Target, a bacterial Na+-translocating membrane potential-generating system MpsC domain-containing protein: MAASDITRGQLERNLSQKLQAFYFEKIGRRPEKITCQFFDEKLAMVLERIITPSERLLLESQRPEFAYQLRNQLDIEMKPLLQAILEEILGTGVDTILINSDLRKDVSGIIAVLSNIPSIRDPESIPKVKREKVIASNNE

Starting design, a 64-residue minibinder: SPYLDLLKMVLGVFQEILGENKEELAEALANGTGAEIKHAKDKVKKAEKAVKNQKKNVVKEANQ

Predicted starting complex, target first:
């Protein structure tokens, strides 16, 4: 399916699914949940349940410094790979990737700054009746 | 390389944890409940897997 044939939400869900497969392929594990959201030429990604067994063991054994050192190295190695798959899926360049993780909360955050806004289906062709708008109308 | 040095250091940490967990298991076998024994066995198994996997990581990086 070409990017111009999908909504922003569909692109975000498709990207989440492909990134799940990507993480399984590259590190033998996948986060339990990946949430993606586009805003302008930027992409925010939140990965939940990202900790590896090695990292968990180090944290549980009161050695957090080694867990974060391993995570830092993983992030360094993953950036170019993540850039490549994002460029392939989105059809635009990726100028910057920022990654940071909180291993104790088991969450990683990623911001990608893109060269262009990804192509999506014209928002005006999508029904605009949202539950929030209907609810707001009825609350008065 | 600094990364290889990190991997070797982490291997040493996992070997230390495995030793500690084996001592805990020996103590649980001598004095523990069934639940404590199971918990200690699980900890040893996890540490053994961590050591095994980290040895592979060290070898892989050393061969690059």
């Amino acid at each position: 399916m070409a990017a111009s044939d999908i909504t922003r939400g569909q692109l975000e869900r498709n990207l989440s699914q492909k990134l799940q497969a990507f993480y399984f392929e590259k590190i033998g594990r996948r986060p339990e949940k990946i949430t993606c959201q586009f805003f302008d030429e930027k992409l925010a990604m939140v990965l939940e349940r990202i900790i590896t067994p090695s990292e968990r063991l180090l944290l549980e054994s009161q050695r957090p410094e080694f867990a974060y050192q391993l995570r830092n190295q993983l992030d360094i190695e993953m950036k170019p790979l993540l850039q490549a798959i994002l460029e392939e899926i989105l059809g635009t360049g990726v100028d910057t990737i920022l990654i940071n993780s909180d291993l104790r909360k088991d969450v990683s955050g990623i911001i990608a700054v893109l060269s262009n806004i990804p192509s999506i289906r014209d928002p005006e062709s999508i029904p605009k009746v949202k539950r929030e708008k209907v609810i707001a109308s009825n609350n008065e | 390389s600094p990364y290889l040095d990190l991997l070797k250091m982490v291997l040493g940490v996992f070997q230390e944890i495995l030793g500690e967990n084996k001592e805990e298991l020996a103590e649980a076998l001598a004095n523990g409940t069934g639940a404590e024994i199971k918990h200690a066995k699980d900890k040893v198994k996890k540490a053994e897997k961590a050591v095994k996997n980290q040895k592979k990581n060290v070898v892989k990086e050393a061969n690059q």

The site is largely helical. The binder's first helix lies across target L57, L58, F66 and L70, with target Q73 and E77 at one end and target R63 at the other. Nothing here is measured in a lab: all structures and outcomes are computed. Each mutant is made from, and compared with, the best design so far, called the template.

Binder E16 forms a salt bridge with target R63. Can I order E16I without worrying about losing binding?

Prediction: No, binding likely drops sharply. The mutant has no reliably modelled position on the target. A branched hydrocarbon may be a poor neighbor for this charged edge of the site.

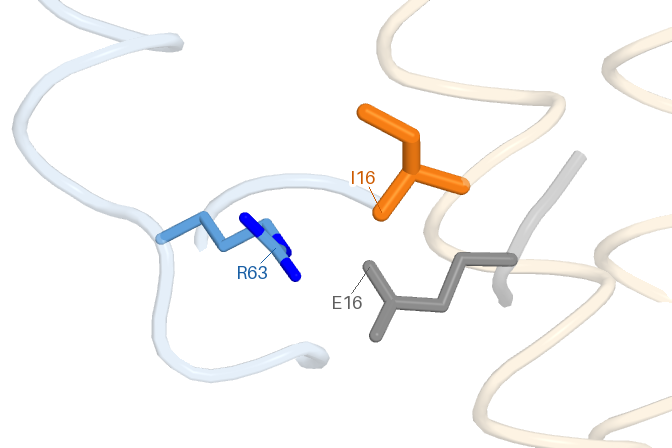
E16I beside target R63, with the old side chain in gray, the new one in orange and the target in blue. Only one of the repeated predictions is pictured each time, with dashes for its possible hydrogen bonds; only those that persist from model to model count as bonds in the text.

Binder F14 rests on target S54, L57 and L58. Is my colleague right that F14Y binds more poorly than the template?

Prediction: Yes, weaker binding is expected, and the bound arrangement is uncertain. The added hydroxyl may be hard to accommodate beside two leucines.

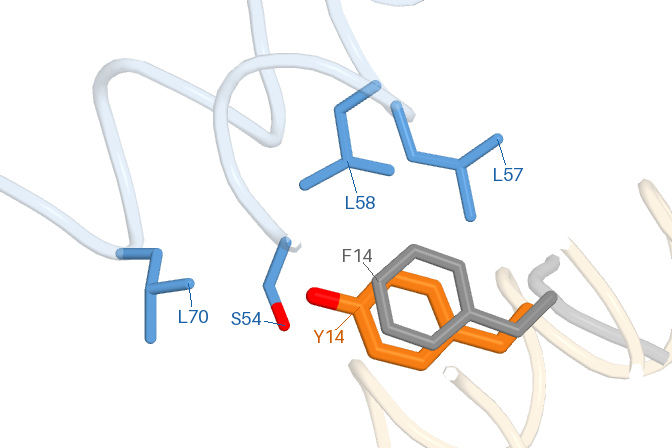
F14Y with target S54, L57, L58 and L70.

Binder K49, on the second helix, makes no lasting contact with the target. How does K49Y look for binding?

Prediction: Promising: modelled binding improves, and this mutant becomes the template. Y49 makes no lasting contact either, so the contacts do not explain the gain.

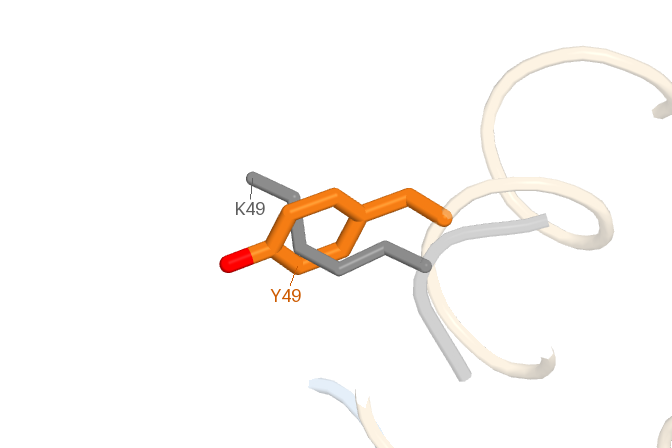
K49Y, with no target residue near enough to draw.

Binder L6 touches target Q69 and L70, while binder E20 pairs with target R63. Can I safely order L6F with E20R?

Prediction: No, binding likely falls steeply, and no dependable complex emerges. R20 would face another positive charge, and F6 may be too bulky, but their effects cannot be separated.

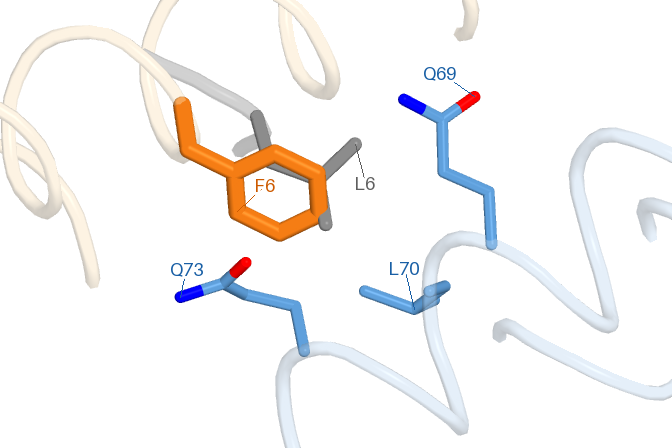
L6F with target Q69, L70 and Q73.

Binder Y3 lies against target Q73 and E77, binder L6 against target Q69 and L70, and binder I17 against target L57, S61 and R63. Does combining Y3H, L6Q and I17Y weaken binding, as my colleague thinks?

Prediction: Yes, computed binding is far weaker, and the binder cannot be placed with confidence. Changing three packing residues along one helix may disturb too much of its contact face.

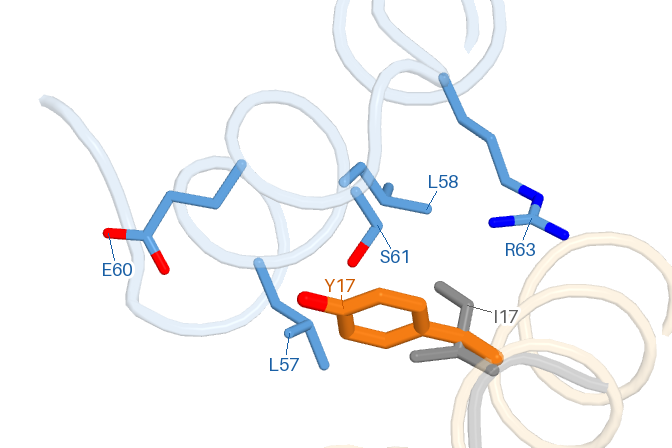
I17Y, laid onto the template's pose, with target L57, L58, E60, S61 and R63.

In the current template, binder E16 only grazes target R63. How does E16W look?

Prediction: Very poor; predicted binding deteriorates greatly, with no trustworthy pose. Losing so faint a contact hardly explains this. Together with E16I, it suggests that hydrophobic side chains are unwelcome here.

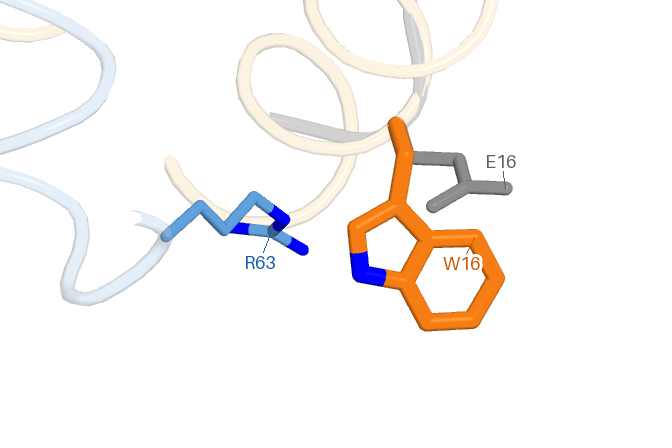
E16W, laid onto the template's pose, beside target R63.

Binder A50 just brushes target L57. Can I order A50F without risking binding?

Prediction: No, binding likely drops. F50 reaches target P53, S54 and L57, yet the wider contact does not pay off. Space between the helices may be too tight for a ring to sit comfortably.

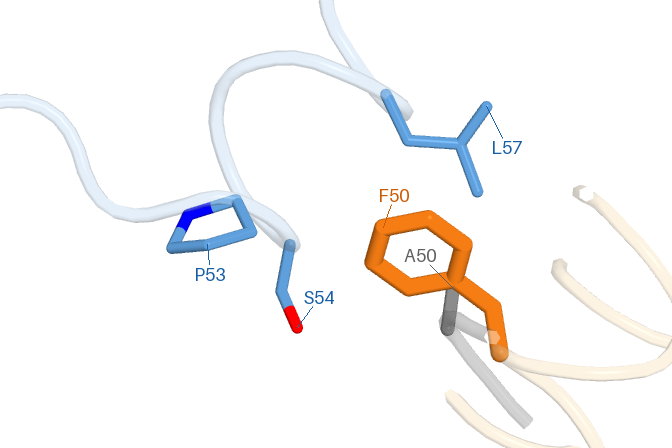
A50F with target P53, S54 and L57.

Binder F14 sits on target S54, L57 and L58, and binder N53 skims target S54. My colleague expects F14I with N53D to bind more poorly. Is that true?

Prediction: No, it is modelled to bind much more strongly and becomes the template. I14 stays on target L57 and L58, while D53 forms a salt bridge with target R29 and meets target P53. Binder P2 also gains target Q73, and binder Y3 gains target L70 and L74. A smaller hydrophobe may let the first helix settle while the acid engages a basic loop residue, but neither mutation is tested alone.

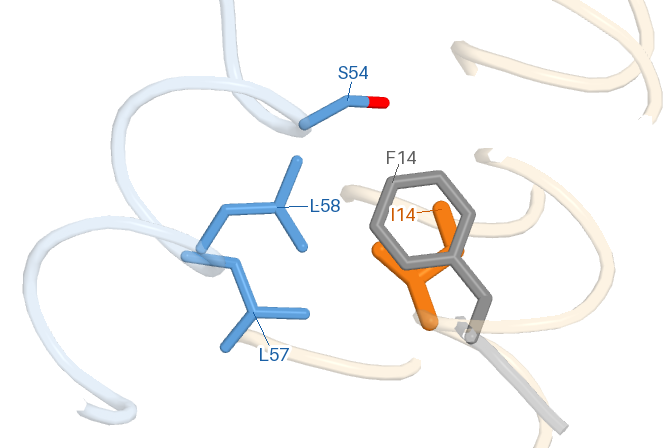
F14I with target S54, L57 and L58.

In this template, binder E16 has a salt bridge to target R63. How does E16Q look for binding?

Prediction: Unremarkable, with computed binding about the same, so the template stays. Q16 hardly reaches target R63, which suggests that the bridge is dispensable as long as the side chain remains polar.

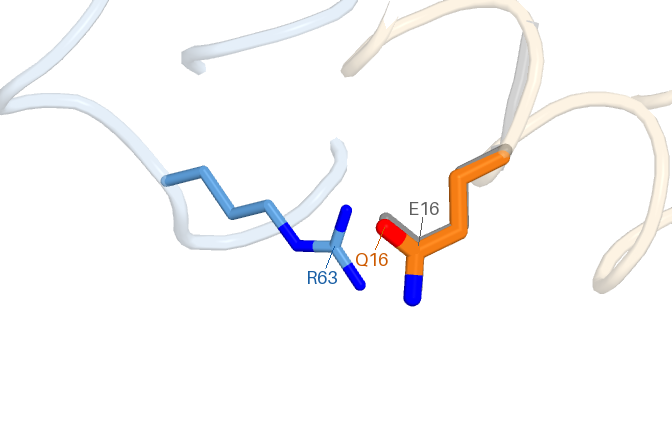
E16Q beside target R63.

Binder L6 contacts target Q69, L70 and Q73, binder E16 pairs with target R63, and binder K45 has no consistent target partner. Can I order L6T, E16Q and K45A together without losing binding?

Prediction: Yes, binding should improve, and all three enter the template. T6 keeps the same neighbors, Q16 grazes target R63, and A45 remains unengaged. Binder Y3 gains target K26 but loses target L70 and a backbone hydrogen bond to target E77. Binder N57 gains target I27, and binder P2 eases off target Q73. Since E16Q alone is neutral, the benefit probably involves L6T or K45A; a small polar threonine may suit the flanking glutamines.

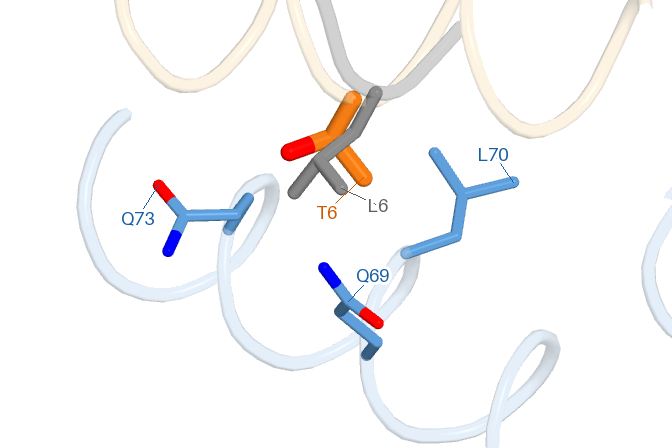
L6T with target Q69, L70 and Q73.

Binder Y3 now touches target K26, Q73, L74 and E77, and binder L7 touches target L70. Is my colleague correct that Y3I with L7R binds more poorly?

Prediction: No, expected binding is comparable, and the template is kept. I3 retains target Q73, L74 and E77, while R7 skirts target K26, L70 and L74. The salt bridges from binder D53 to target R29 and binder E61 to target K26 disappear, as does binder N57's packing against target I27. Those contacts appear to be expendable here.

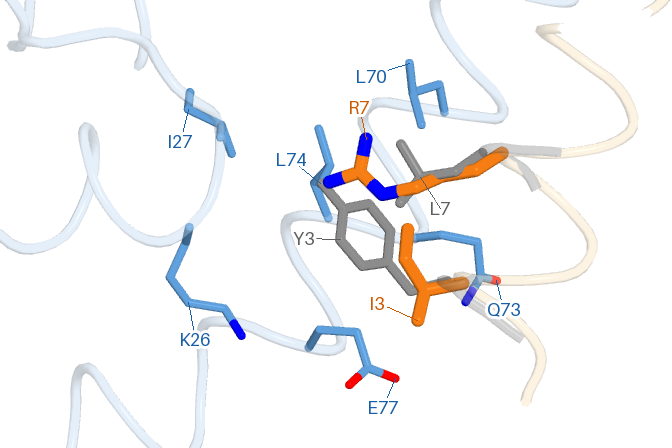
Y3I and L7R with target K26, I27, L70, Q73, L74 and E77.

Binder L7 meets target L70, binder A50 meets target P53 and L57, and binder K60 hydrogen bonds to the backbone of target E25. How do L7D, A50F and K60V look together?

Prediction: Very poor; modelled binding falls far, and the complex is ill defined. A50F is already unfavorable alone on an earlier template. An acid beside a leucine and a valine side chain unable to hydrogen bond may add to the cost.

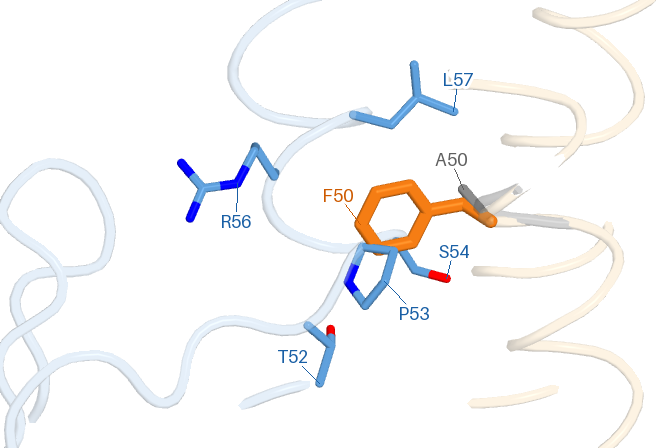
A50F, laid onto the template's pose, with target T52, P53, S54, R56 and L57.

Binder Y49 now hydrogen bonds to target R29 and leans on target P53. Can I order the reversal, Y49K, without worry?

Prediction: Yes, binding should hold steady, though the template keeps Y49. K49 still meets target P53. Binder D53 loses its bridge to target R29, while the backbone of binder A50 gains a hydrogen bond to target S54. Tyrosine's earlier advantage seems to depend on the surrounding sequence.

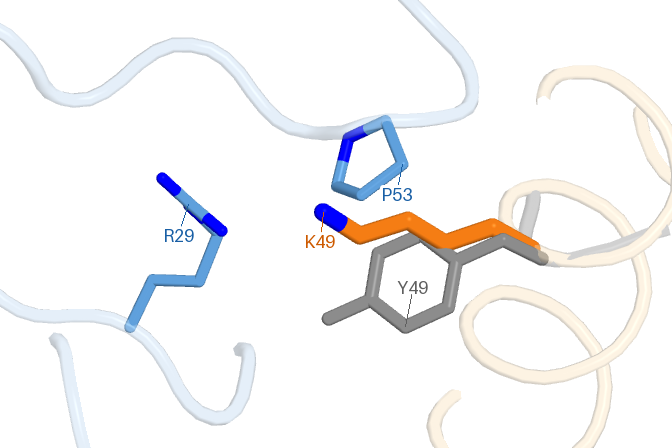
Y49K with target R29 and P53.

Binder Y3 contacts target K26, Q73, L74 and E77, and binder V10 nestles against target L58 and L70. My colleague suspects that Y3R with V10Y weakens binding. Do you agree?

Prediction: Yes, predicted binding is much weaker. R3 forms a salt bridge and a backbone hydrogen bond with target E77. Y10 spreads over target L58, F66, Q69 and L70, adding hydrogen bonds. However, binder T6 loses target Q69 and L70, and binder L7 also loses target L70. The larger residue at 10 may prop the helix away, though Y3R could share the blame.

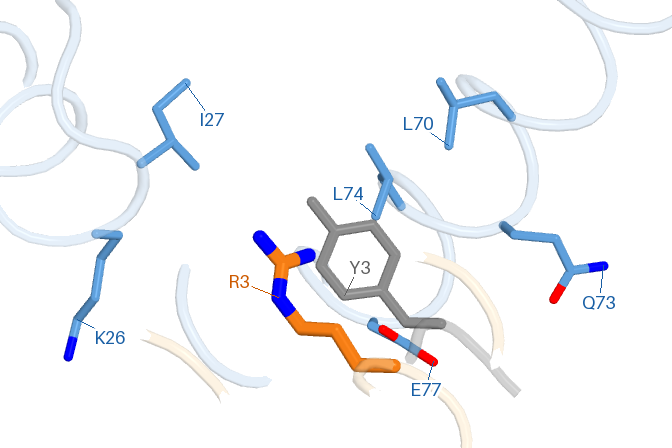
Y3R with target K26, I27, L70, Q73, L74 and E77.

Binder I17 rests on target L57, S61 and R63, and binder K38 has no regular target contact. Binder N57 touches target I27 and hydrogen bonds to its backbone. How do I17V, K38A and N57Q look?

Prediction: Unremarkable; computed binding is about the same, and the template stands. V17 keeps the same partners, while Q57 touches target I27 without the hydrogen bond. Valine probably preserves enough of isoleucine's branched, nonpolar shape.

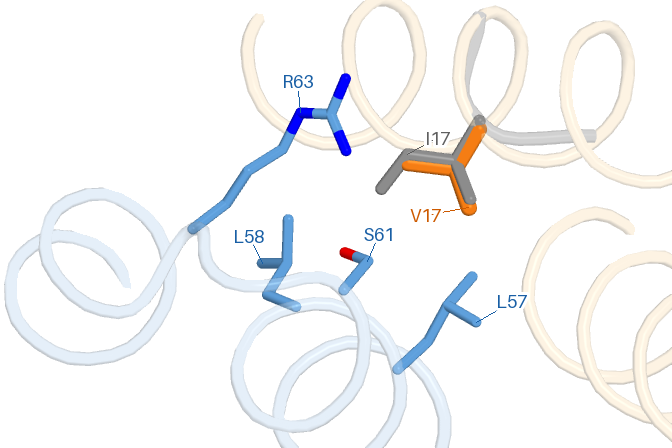
I17V with target L57, L58, S61 and R63.

Binder I17 contacts target L57, S61 and R63, binder A50 contacts target P53 and L57, and binder K60 bonds to target E25's backbone. Is I17T with A50H and K60H safe to order?

Prediction: No, binding likely drops a long way. T17 trades its packing for a hydrogen bond to target R63. Both histidines keep their predecessors' contacts, and H60 adds target I27. Among other shifts, binder I14 moves from target L58 to S54, and binder A47 loses target L57. Poorer coverage of these leucines is a plausible cause, but no mutation is isolated.

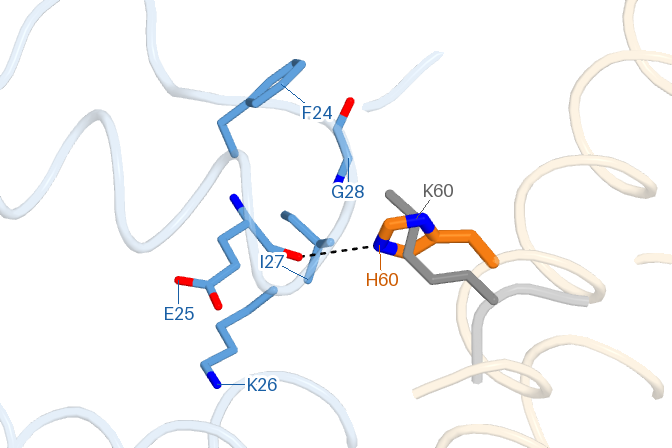
K60H with target F24, E25, K26, I27 and G28.

Binder P2 lightly touches target Q73, binder I17 lies on target L57, S61 and R63, and binder K46 grazes target E60. Does P2V with I17Y and K46T bind more poorly, as my colleague believes?

Prediction: Yes, modelled binding is weaker. V2 settles against target Q73 and T46 brushes target L57, while Y17 keeps target L57 and S61 but loses R63. Tyrosine may fit poorly here, although both mutants carrying it have other mutations too.

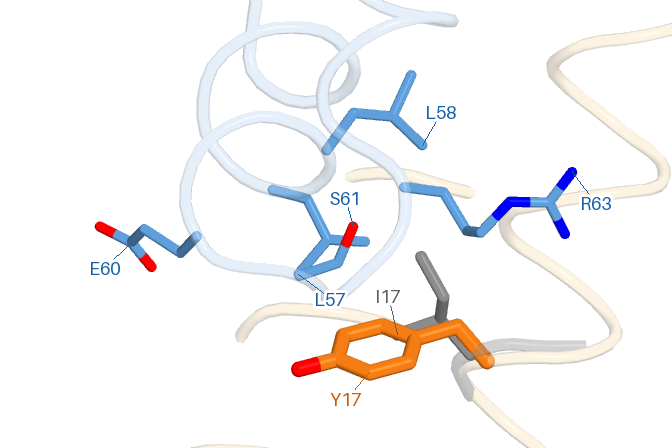
I17Y with target L57, L58, E60, S61 and R63.

Binder N57 lies against target I27 and hydrogen bonds to its backbone. How does N57H look for binding?

Prediction: Unremarkable, with expected binding essentially unchanged, so the template keeps N57. H57 makes both interactions, presumably because a ring NH can stand in for the amide donor.

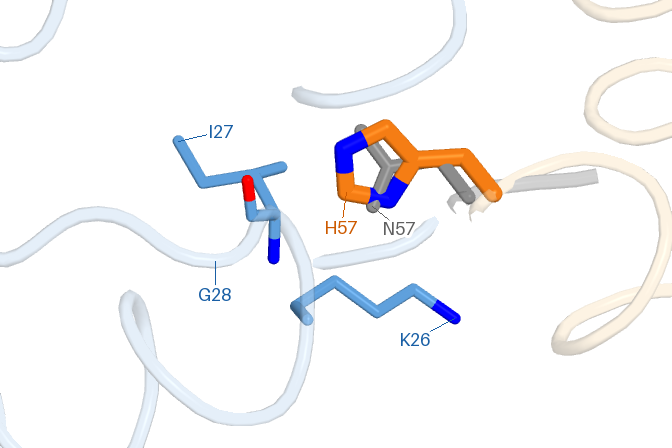
N57H with target K26, I27 and G28.

The best design overall carries L6T, F14I, E16Q, K45A, K49Y and N53D. It has a confidently modelled interface and is predicted to bind far better than the starting design.

Its sequence: SPYLDTLKMVLGVIQQILGENKEELAEALANGTGAEIKHAKDKVAKAEYAVKDQKKNVVKEANQ

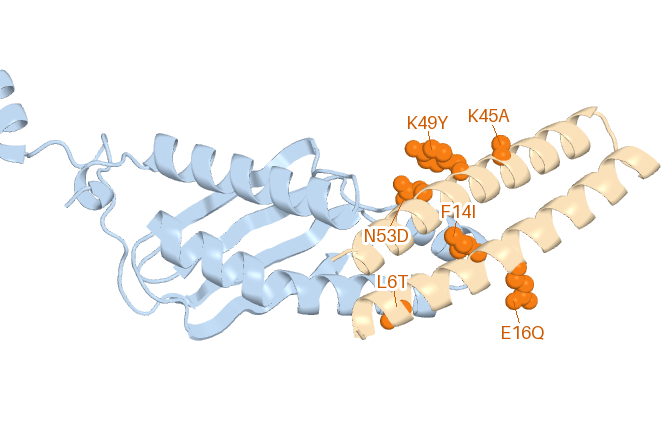
The whole final complex, with the target in pale blue, the binder in pale orange and side chains that differ from the start as orange spheres.

What does this target want from a binder? The predictions favor modestly sized nonpolar side chains over target L57, L58, F66 and L70, supplied by binder L7, M9, V10, V13, I14 and I17. Within combined mutants, valine is tolerated at binder position 17, arginine at 7, and isoleucine in place of Y3 against target Q73, L74 and E77. At the polar margins, the best design has T6 between target glutamines, Q16 near target R63, and binder E20 paired with that arginine.

On the second helix, the predictions favor a small A50 against target P53 and L57. Binder Y49 and D53 engage target R29, binder Q54 bonds to target S54, and binder N57, K60 and E61 reach target E25 to I27, though several of these polar contacts can go at little computed cost.

The predictions argue against hydrophobic residues at binder position 16, tyrosine at 14 and phenylalanine at 50. Less certainly, because the evidence comes from combined mutations, they also disfavor aromatic rings at 6, 10 and 17, threonine at 17, an acid at 7 and a positive charge at 20. Preserving the snug nonpolar fit appears to matter more than adding contacts.